# Reading a nanobody interface through its substitutions

The target was UPF0248 protein DRZ77_00245 from a Candidatus Woesearchaeota archaeon.

Target sequence: MRLVDLLNKIRWDEHENEEDYEVWIYDRIAKKEKKIAFKMIANIGKSFIELIDSTEIPLHRIRKIVKRGEVVWEKRR

Starting nanobody binder, numbered sequentially along the chain: QVQLVESGGGLVQAGGSLRLSCTASGRSIRLFMVAWFRQAPGKERDRVSAIIVISGATWYHDSVKGRFTISRDNAKNTVYLQMNSLKPEDTAVYYCAARDLGTGDSGTAYQYWGQGTQVTVSS

The two are predicted to dock like this:
């Protein structure tokens, strides 16, 4: 499943609970990985996500998606 | 199409409270991010608070954090802004705005706007 398809599934599939999910990104300012609760994502674009505070994060900086502590998607290396 | 109607504005003394309502018709607000904006005379319109309706996540501008609370009632298709500890600098026209999150739109524009409700906080 492509990352954008998984993100949209988490948001819009009525059988999914957004509270279960975290998105892990590389934070270029902090130079380390950082987790974001999925519920904070406002818009899921084709090449980026936008957070409720208007921060935009390119999809290519997303390293993994975690569901209740388990990795369910991981960027290929 | 979506229409947004604000209510609950008025005149209040400093330290007082007001609750604004934004009721949508046409479509469920579940699909939207809903925000409150305010604009004082001669000033830019600023975003005060927002809610991602489907997730319940909220955001507040620093100037209102701890004093204002945004919430939703999906059954009434309504978003509220509870404004406590009001100050004269909160005086503005308050607008409800909605942005459709279901389209995957890359823009940040809010597509639907209410007509505004005046909030006046006297000393």
């Amino acid at each position: 499943m492509r990352l954008v398809d998984l993100l949209n599934k988490i948001r819009w599939d009525e059988h999914e609970n957004e509270e279960d999910y975290e998105v892990w990104i590389y934070d270029r300012i902090a130079k380390k990985e950082k987790k974001i609760a999925f519920k904070m994502i406002a818009n899921i674009g084709k090449s980026f996500i936008e957070l409720i505070d208007s921060t935009e994060i390119p999809l290519h900086r997303i390293r993994k998606i975690v569901k209740r502590g388990e990795v369910v998607w991981e960027k290929r290396r | 199409q979506v229409q947004l109607v604000e209510s609950g504005g008025g005149l209040v003394q400093a330290g007082g409270s007001l609750r604004l309502s934004c009721t949508a018709s046409g479509r469920s607000i579940r699909l939207f991010m809903v925000a409150w904006f305010r604009q004082a005379p001669g000033k830019e319109r600023d975003r005060v608070s927002a809610i991602i309706v489907i997730s319940g996540a909220t955001w507040y501008h620093d100037s209102v954090k701890g004093r204002f609370t945004i919430s939703r009632d999906n059954a009434k298709n309504t978003v509220y802004l509870q404004m406590n500890s009001l100050k004269p600098e909160d005086t503005a026209v308050y607008y409800c705005a909605a942005r459709d999150l279901g389209t995957g739109d890359s823009g940040t524009a809010y597509q639907y706007w209410g007509q505004g409700t005046q909030v006046t906080v006297s000393s």

Every structure and change in binding described here came from a computational model, and none was measured.

## CDR2 and the neighbouring loops

The first mutant changed I to W at position 52 and A to Y at position 57 of the binder. Binder I52 had rested on target A42 and the target's own I52, and binder A57 on target K39 and M40. With both substitutions, predicted binding came out far weaker than for the starting design, and no reliable complex emerged. The large rings may have crowded the interface.

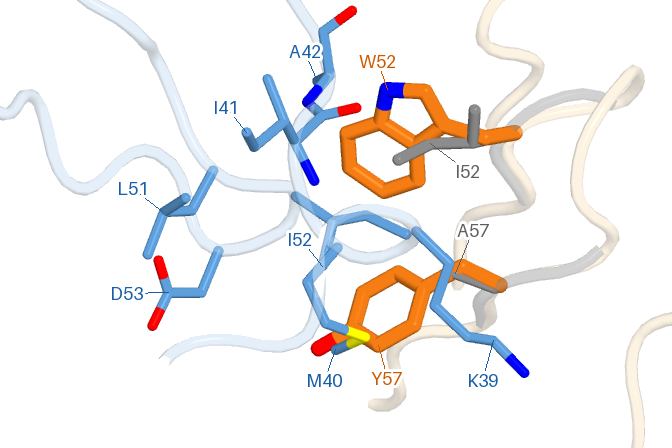
I to W at 52 and A to Y at 57 are overlaid on the earlier pose, with old side chains gray, new ones orange and target residues, including K39, M40, A42 and I52, blue. Here and below, any dashes link polar atoms that lie close in one sampled model; the text follows the consensus of the predictions, so the two can differ.

Consider next W to F at position 59 with G to Y at position 102. Binder W59 had lain against target I52 and D53, while G102 grazed target W12. The pair greatly worsened predicted binding and left the binder's placement uncertain. A smaller ring at 59 or a less flexible CDR3 could have been responsible.

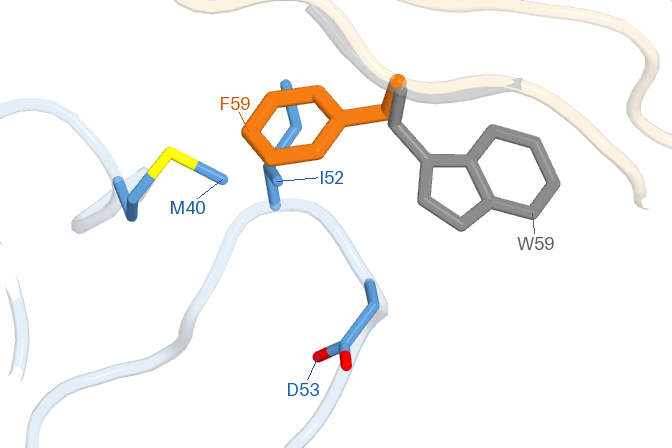
W to F at 59 is overlaid on the earlier pose beside target M40, I52 and D53.

Another mutant combined A to L at position 50 with T to V at position 58. Binder A50 had packed against target I52, and T58 had brushed target M40 and I52. Our calculations indicated that the pair favored complex formation, and this mutant became the working design, the basis for further substitutions.

L50 still met target I52, V58 grazed it, and binder L101 gained contact with target N43. However, binder R47 lost its hydrogen bond to the target I52 backbone, and binder M33 and W59 eased off target A42 and D53, respectively. These mixed changes did not explain the gain.

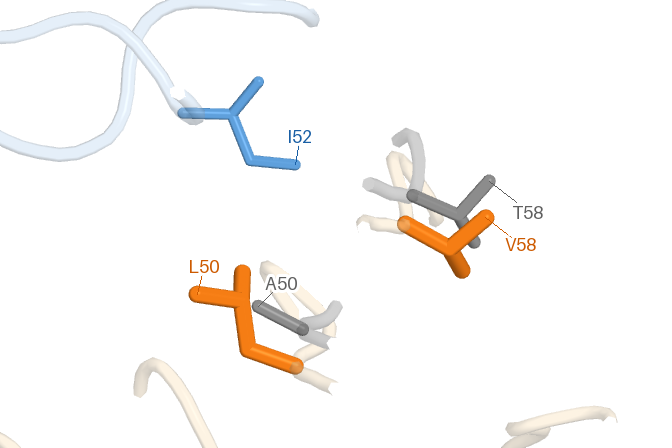
A to L at 50 and T to V at 58 appear with target I52.

## Around target W12

L to N at position 31 was paired with S to Y at position 106. Binder L31 had leaned on target W12, whereas S106 had no consistent partner. Scoring the pair suggested poorer binding than for the working design. N31 still met target W12 and Y106 found no steady contact, but binder L101 left target N43. A polar amide may have suited the tryptophan ring less well than leucine, though it was not tested alone.

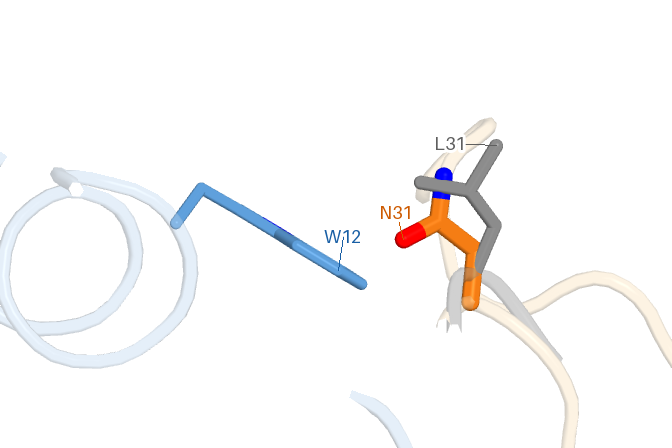
L to N at 31 appears with target W12.

Binder I54 had sat against target R11 and W12. When I to Y at position 54 was introduced alone, the predicted complex was far weaker, with no dependable arrangement of the chains. The site probably could not accommodate a long, flat ring in place of a compact branched side chain.

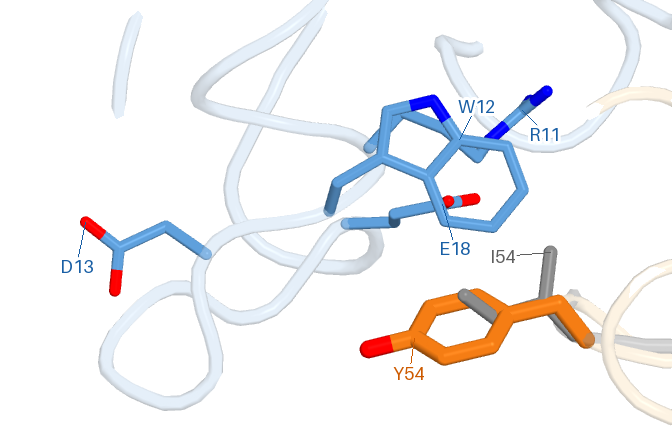
I to Y at 54 appears with target R11, W12, D13 and E18.

## Along target K39 to N43

The next mutant carried I to L at position 52 and G to W at position 104. Binder I52 had contacted target A42 and I52, and the G104 backbone had hydrogen-bonded to target N43. With these substitutions, modelled binding came out far weaker than for the working design. The complex could not be placed reliably, perhaps because of altered branching at 52, added bulk at 104, or both.

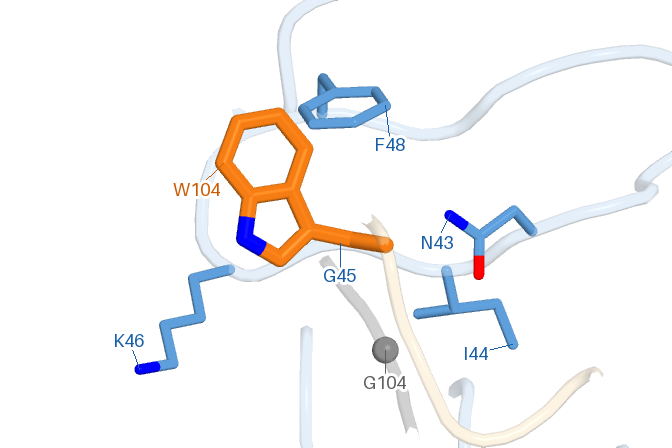
G to W at 104 is overlaid on the earlier pose near target N43, I44, K46 and F48.

Consider S to R at position 55 with L to Y at position 101. Binder S55 had touched target K39 and hydrogen-bonded to its backbone, while L101 lay on target A42 and N43. Together they sharply worsened predicted binding, and no trustworthy pose remained. Both added bulk at existing contacts, which may have disturbed the fit.

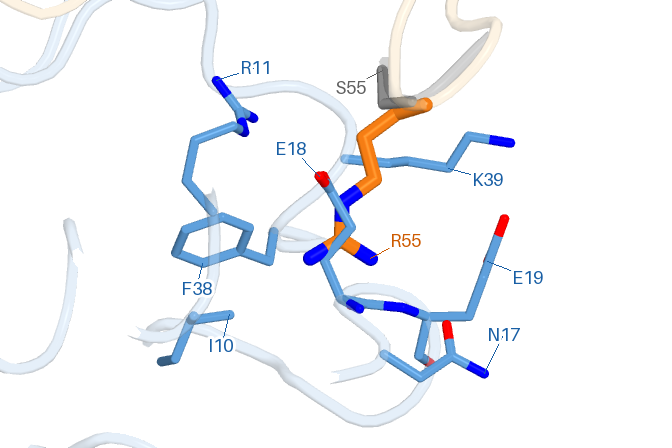
S to R at 55 is overlaid on the earlier pose near target R11, E18, E19 and K39.

I to A at position 52 shortened the binder side chain that met target A42 and I52. Our calculations indicated that this strongly disfavored complex formation, leaving no convincing bound structure. Because the substitution came alone, it suggested that isoleucine supplied nonpolar packing that a methyl group could not replace.

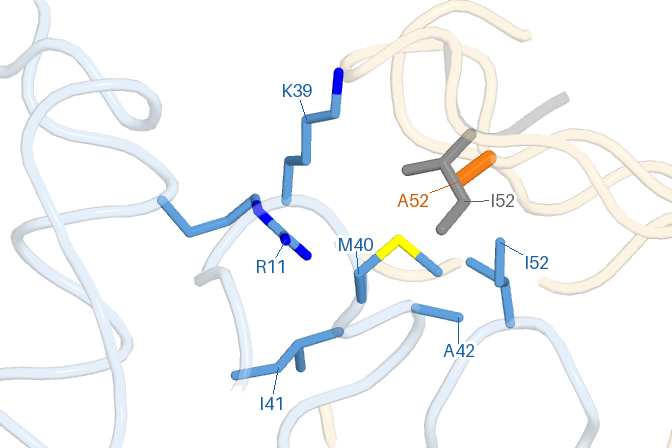
I to A at 52 appears with target residues including M40, A42 and I52.

M to V at position 33 altered a CDR1 residue that only skimmed target A42 in the working design. Scoring it suggested poorer binding. V33 still skimmed A42, and binder L101 lost target N43 while gaining target R11. Binder I52 and T108 also picked up target M40 and E50, respectively. Methionine may have helped position the surrounding loops, and the new contacts evidently did not compensate for its removal.

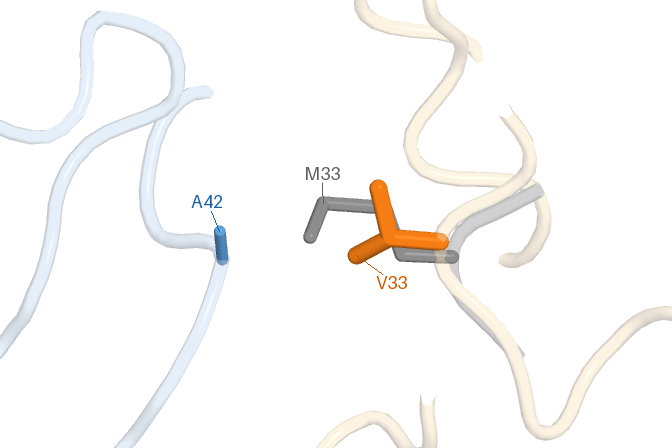
M to V at 33 appears with target A42.

L to F at position 50 came with I to D at position 52. Both old binder residues had touched target I52, and the isoleucine had also touched target A42. When the pair was introduced, the computed complex was far weaker and its geometry uncertain. Burying a carboxylate against nonpolar residues was probably costly, and the phenyl ring may have added crowding.

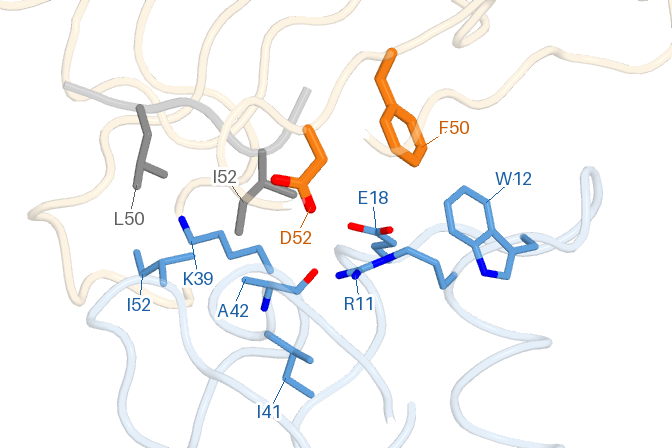
L to F at 50 and I to D at 52 appear with target residues including K39, A42 and I52.

## The CDR2 tip and CDR3

I to L at position 54 moved a branch in the binder side chain lying on target R11 and W12. With this substitution, predicted binding came out far weaker than for the working design. L54 kept the same partners, so the contacts did not explain the loss. Together with the tyrosine result, this suggested that isoleucine's exact shape mattered beyond its hydrophobicity.

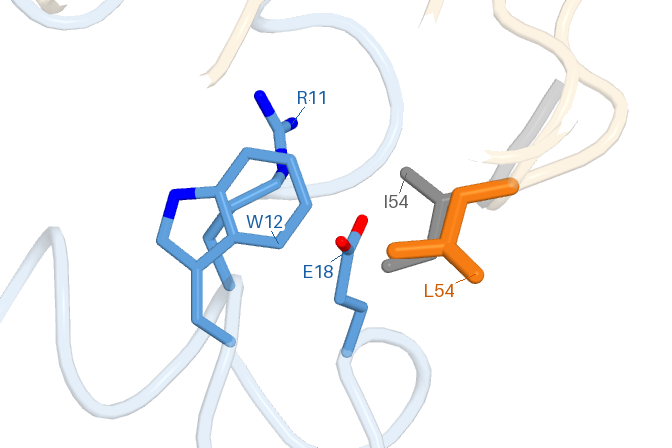
I to L at 54 appears with target R11, W12 and E18.

Consider G to R at position 104, where the binder backbone had hydrogen-bonded to target N43. This left predicted binding about the same and was not kept. The hydrogen bond disappeared, and R104 made only glancing contact with target V4, D5, N8, I44 and K46. Glycine therefore seemed dispensable here, perhaps because a flexible side chain could remain largely in solvent.

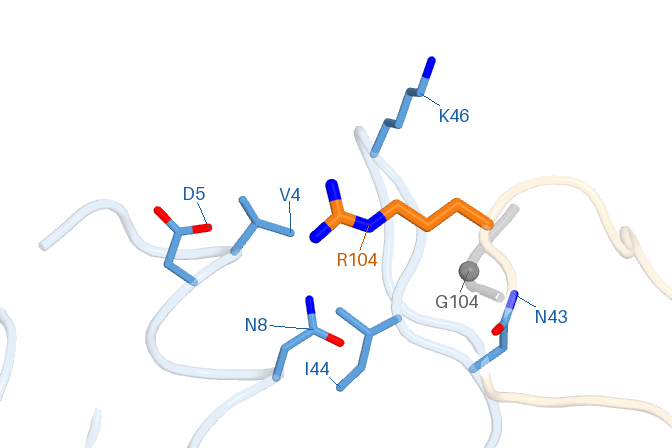
G to R at 104 appears with target V4, D5, N8, N43, I44 and K46.

I to G at position 54 was combined with G to S at position 104. The old residues had supplied packing against target R11 and W12 and the backbone bond to target N43, respectively. Our calculations indicated that the pair strongly disfavored complex formation, and they gave no reliable pose. Since position 104 had tolerated arginine, losing the isoleucine was the likelier cause.

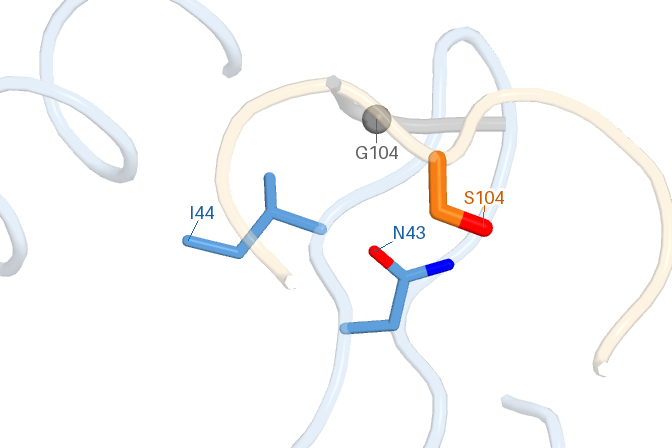
G to S at 104 is overlaid on the earlier pose beside target N43 and I44.

Within CDR3, G to K at position 102 accompanied S to Y at position 106. G102 had lightly touched target W12, and S106 had no lasting target contact. Scoring the pair suggested better binding, and both substitutions entered the working design.

K102 now lay against target W12, while Y106 still lacked a steady partner. Lysine's long hydrocarbon stem and positive tip both suit an aromatic face, which offered a plausible explanation. Neither substitution was tested alone, however, so the credit could not be assigned.

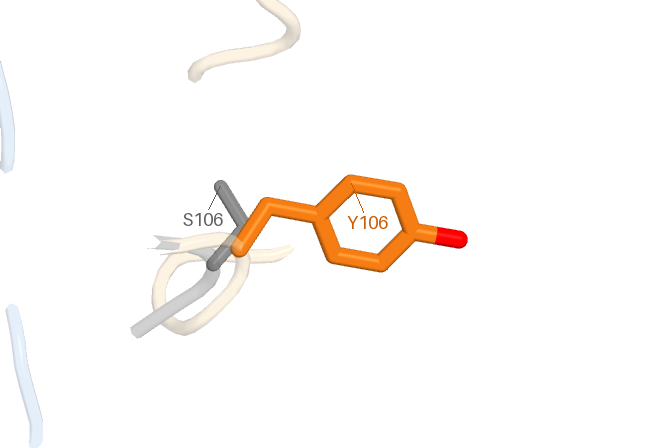
S to Y at 106 is shown, with no target residue near enough to draw.

## Binder contacts from target W12 to I52

R to N at position 30 was joined by L to Y at position 50. Binder R30 had grazed target W12, and L50 had rested on target I52. When both were introduced, the modelled complex was far weaker than the working design's and had no well-defined pose. The earlier phenylalanine mutant had behaved similarly, hinting that position 50 lacked room for a ring, although each mutant carried a second substitution.

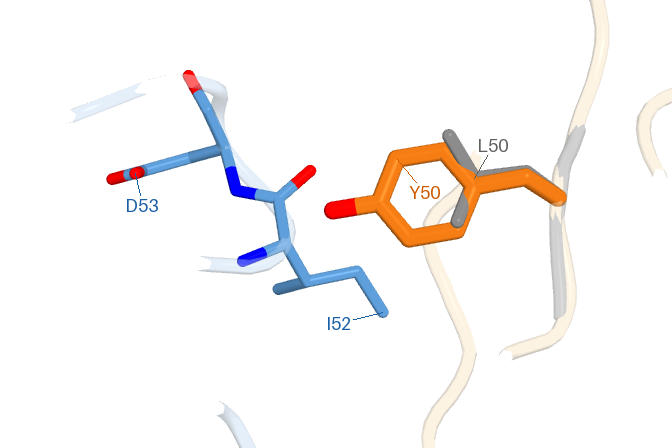
L to Y at 50 is overlaid on the earlier pose beside target I52 and D53.

S to R at position 55 was next paired with A to S at position 57. Both old binder residues had contacted target K39, with S55 also bonding to its backbone. With this pair, predicted binding came out weaker than for the working design.

R55 hydrogen-bonded to the backbones of target I10, R11, D13 and E16, packed against target R11 and E18, and formed a salt bridge with E18. Binder S57 also bonded to that glutamate, and binder R47 regained its bond to target I52. Yet the K39 contacts vanished, and binder L31 and L101 came off target W12 and A42, respectively. Polar groups must shed water to pair up, so the new bonds may not have repaid the lost packing.

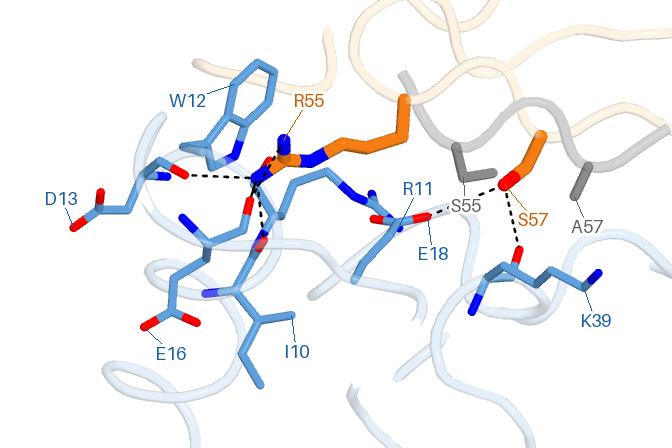
S to R at 55 and A to S at 57 appear with target residues including R11, D13, E18 and K39.

Consider L to A at position 50, which returned the binder's original residue to its place against target I52. This improved predicted binding and was carried into the working design. A50 kept that contact, binder R47 recovered its hydrogen bond to the target I52 backbone, and binder A57 and W59 regained target M40 and D53, respectively. Binder L101 lost target N43.

The smaller side chain probably let its neighbours settle closer to the target. The result also hinted that V58 had driven the earlier gain, although that substitution was never isolated and CDR3 had since changed.

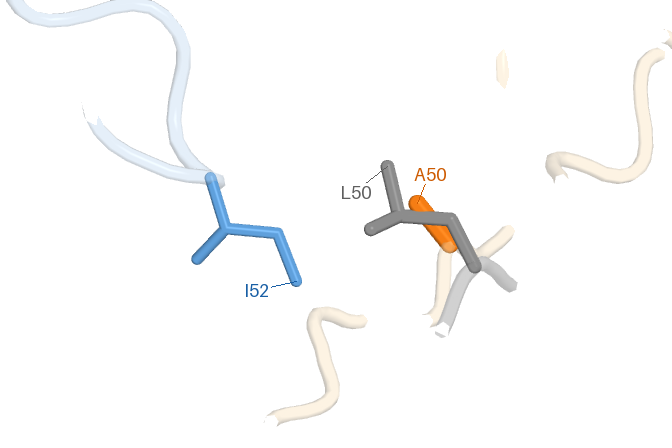
L to A at 50 appears with target I52.

I to M at position 52 came with I to H at position 54. Binder I52 had been touching target M40, A42 and I52, and binder I54 target R11 and W12. Our calculations indicated that the pair disfavored complex formation. M52 kept target A42 and I52 but lost M40, H54 lay against target E18 instead of its predecessor's partners, and binder S55 lost its hold on target K39. The CDR2 tip had probably shifted out of place.

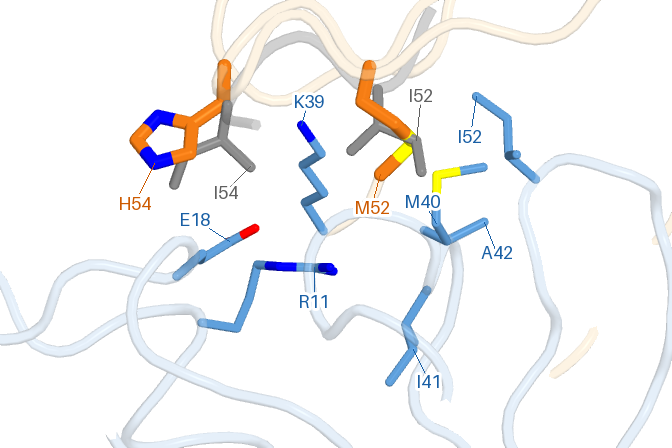
I to M at 52 and I to H at 54 appear with target residues including R11, E18, K39, A42 and I52.

## The whole interface

The best design carried T to V at position 58, G to K at position 102 and S to Y at position 106. It was predicted to bind far better than the starting design, with a confidently modelled interface. In that model, binder Y106 lay against target F48, a contact not seen when it was introduced, and the binder D105 backbone hydrogen-bonded to target N43.

Final sequence: QVQLVESGGGLVQAGGSLRLSCTASGRSIRLFMVAWFRQAPGKERDRVSAIIVISGAVWYHDSVKGRFTISRDNAKNTVYLQMNSLKPEDTAVYYCAARDLKTGDYGTAYQYWGQGTQVTVSS

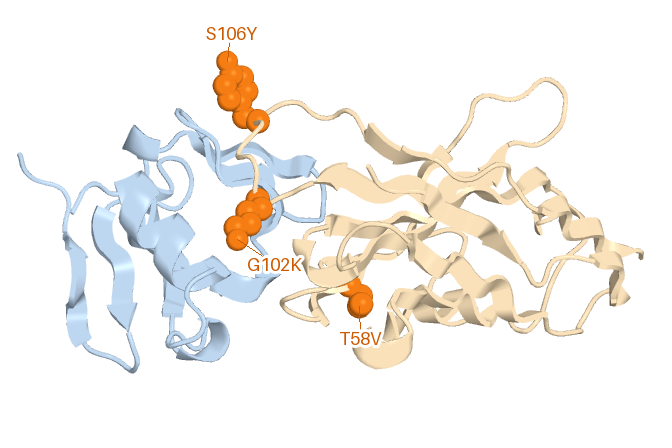
The final complex shows the target in pale blue and the binder in pale orange, with side chains that differ from the start as orange spheres.

The predictions favored a closely fitted, largely nonpolar binder surface built around two isoleucines: position 52 against target M40, A42 and I52, and position 54 against target R11 and W12. They favored small residues nearby, with A50 apparently leaving room for binder R47 to reach the target backbone, and S55 and A57 fitting against target K39.

Around this core, the preferred binder covered target W12 with L31, L101 and K102, and kept M33 on target A42 and W59 on target I52 and D53. It also carried V58 and Y106, whose separate contributions remained unknown, and a salt bridge from binder R99 to target E50 that no substitution tested.

The predictions argued against reshaping either isoleucine or shortening M33 to valine. Less certainly, because the evidence came from paired substitutions, they disfavored rings at binder positions 50 and 57, asparagine at 31, and arginine at 55, even when that arginine offered new polar bonds.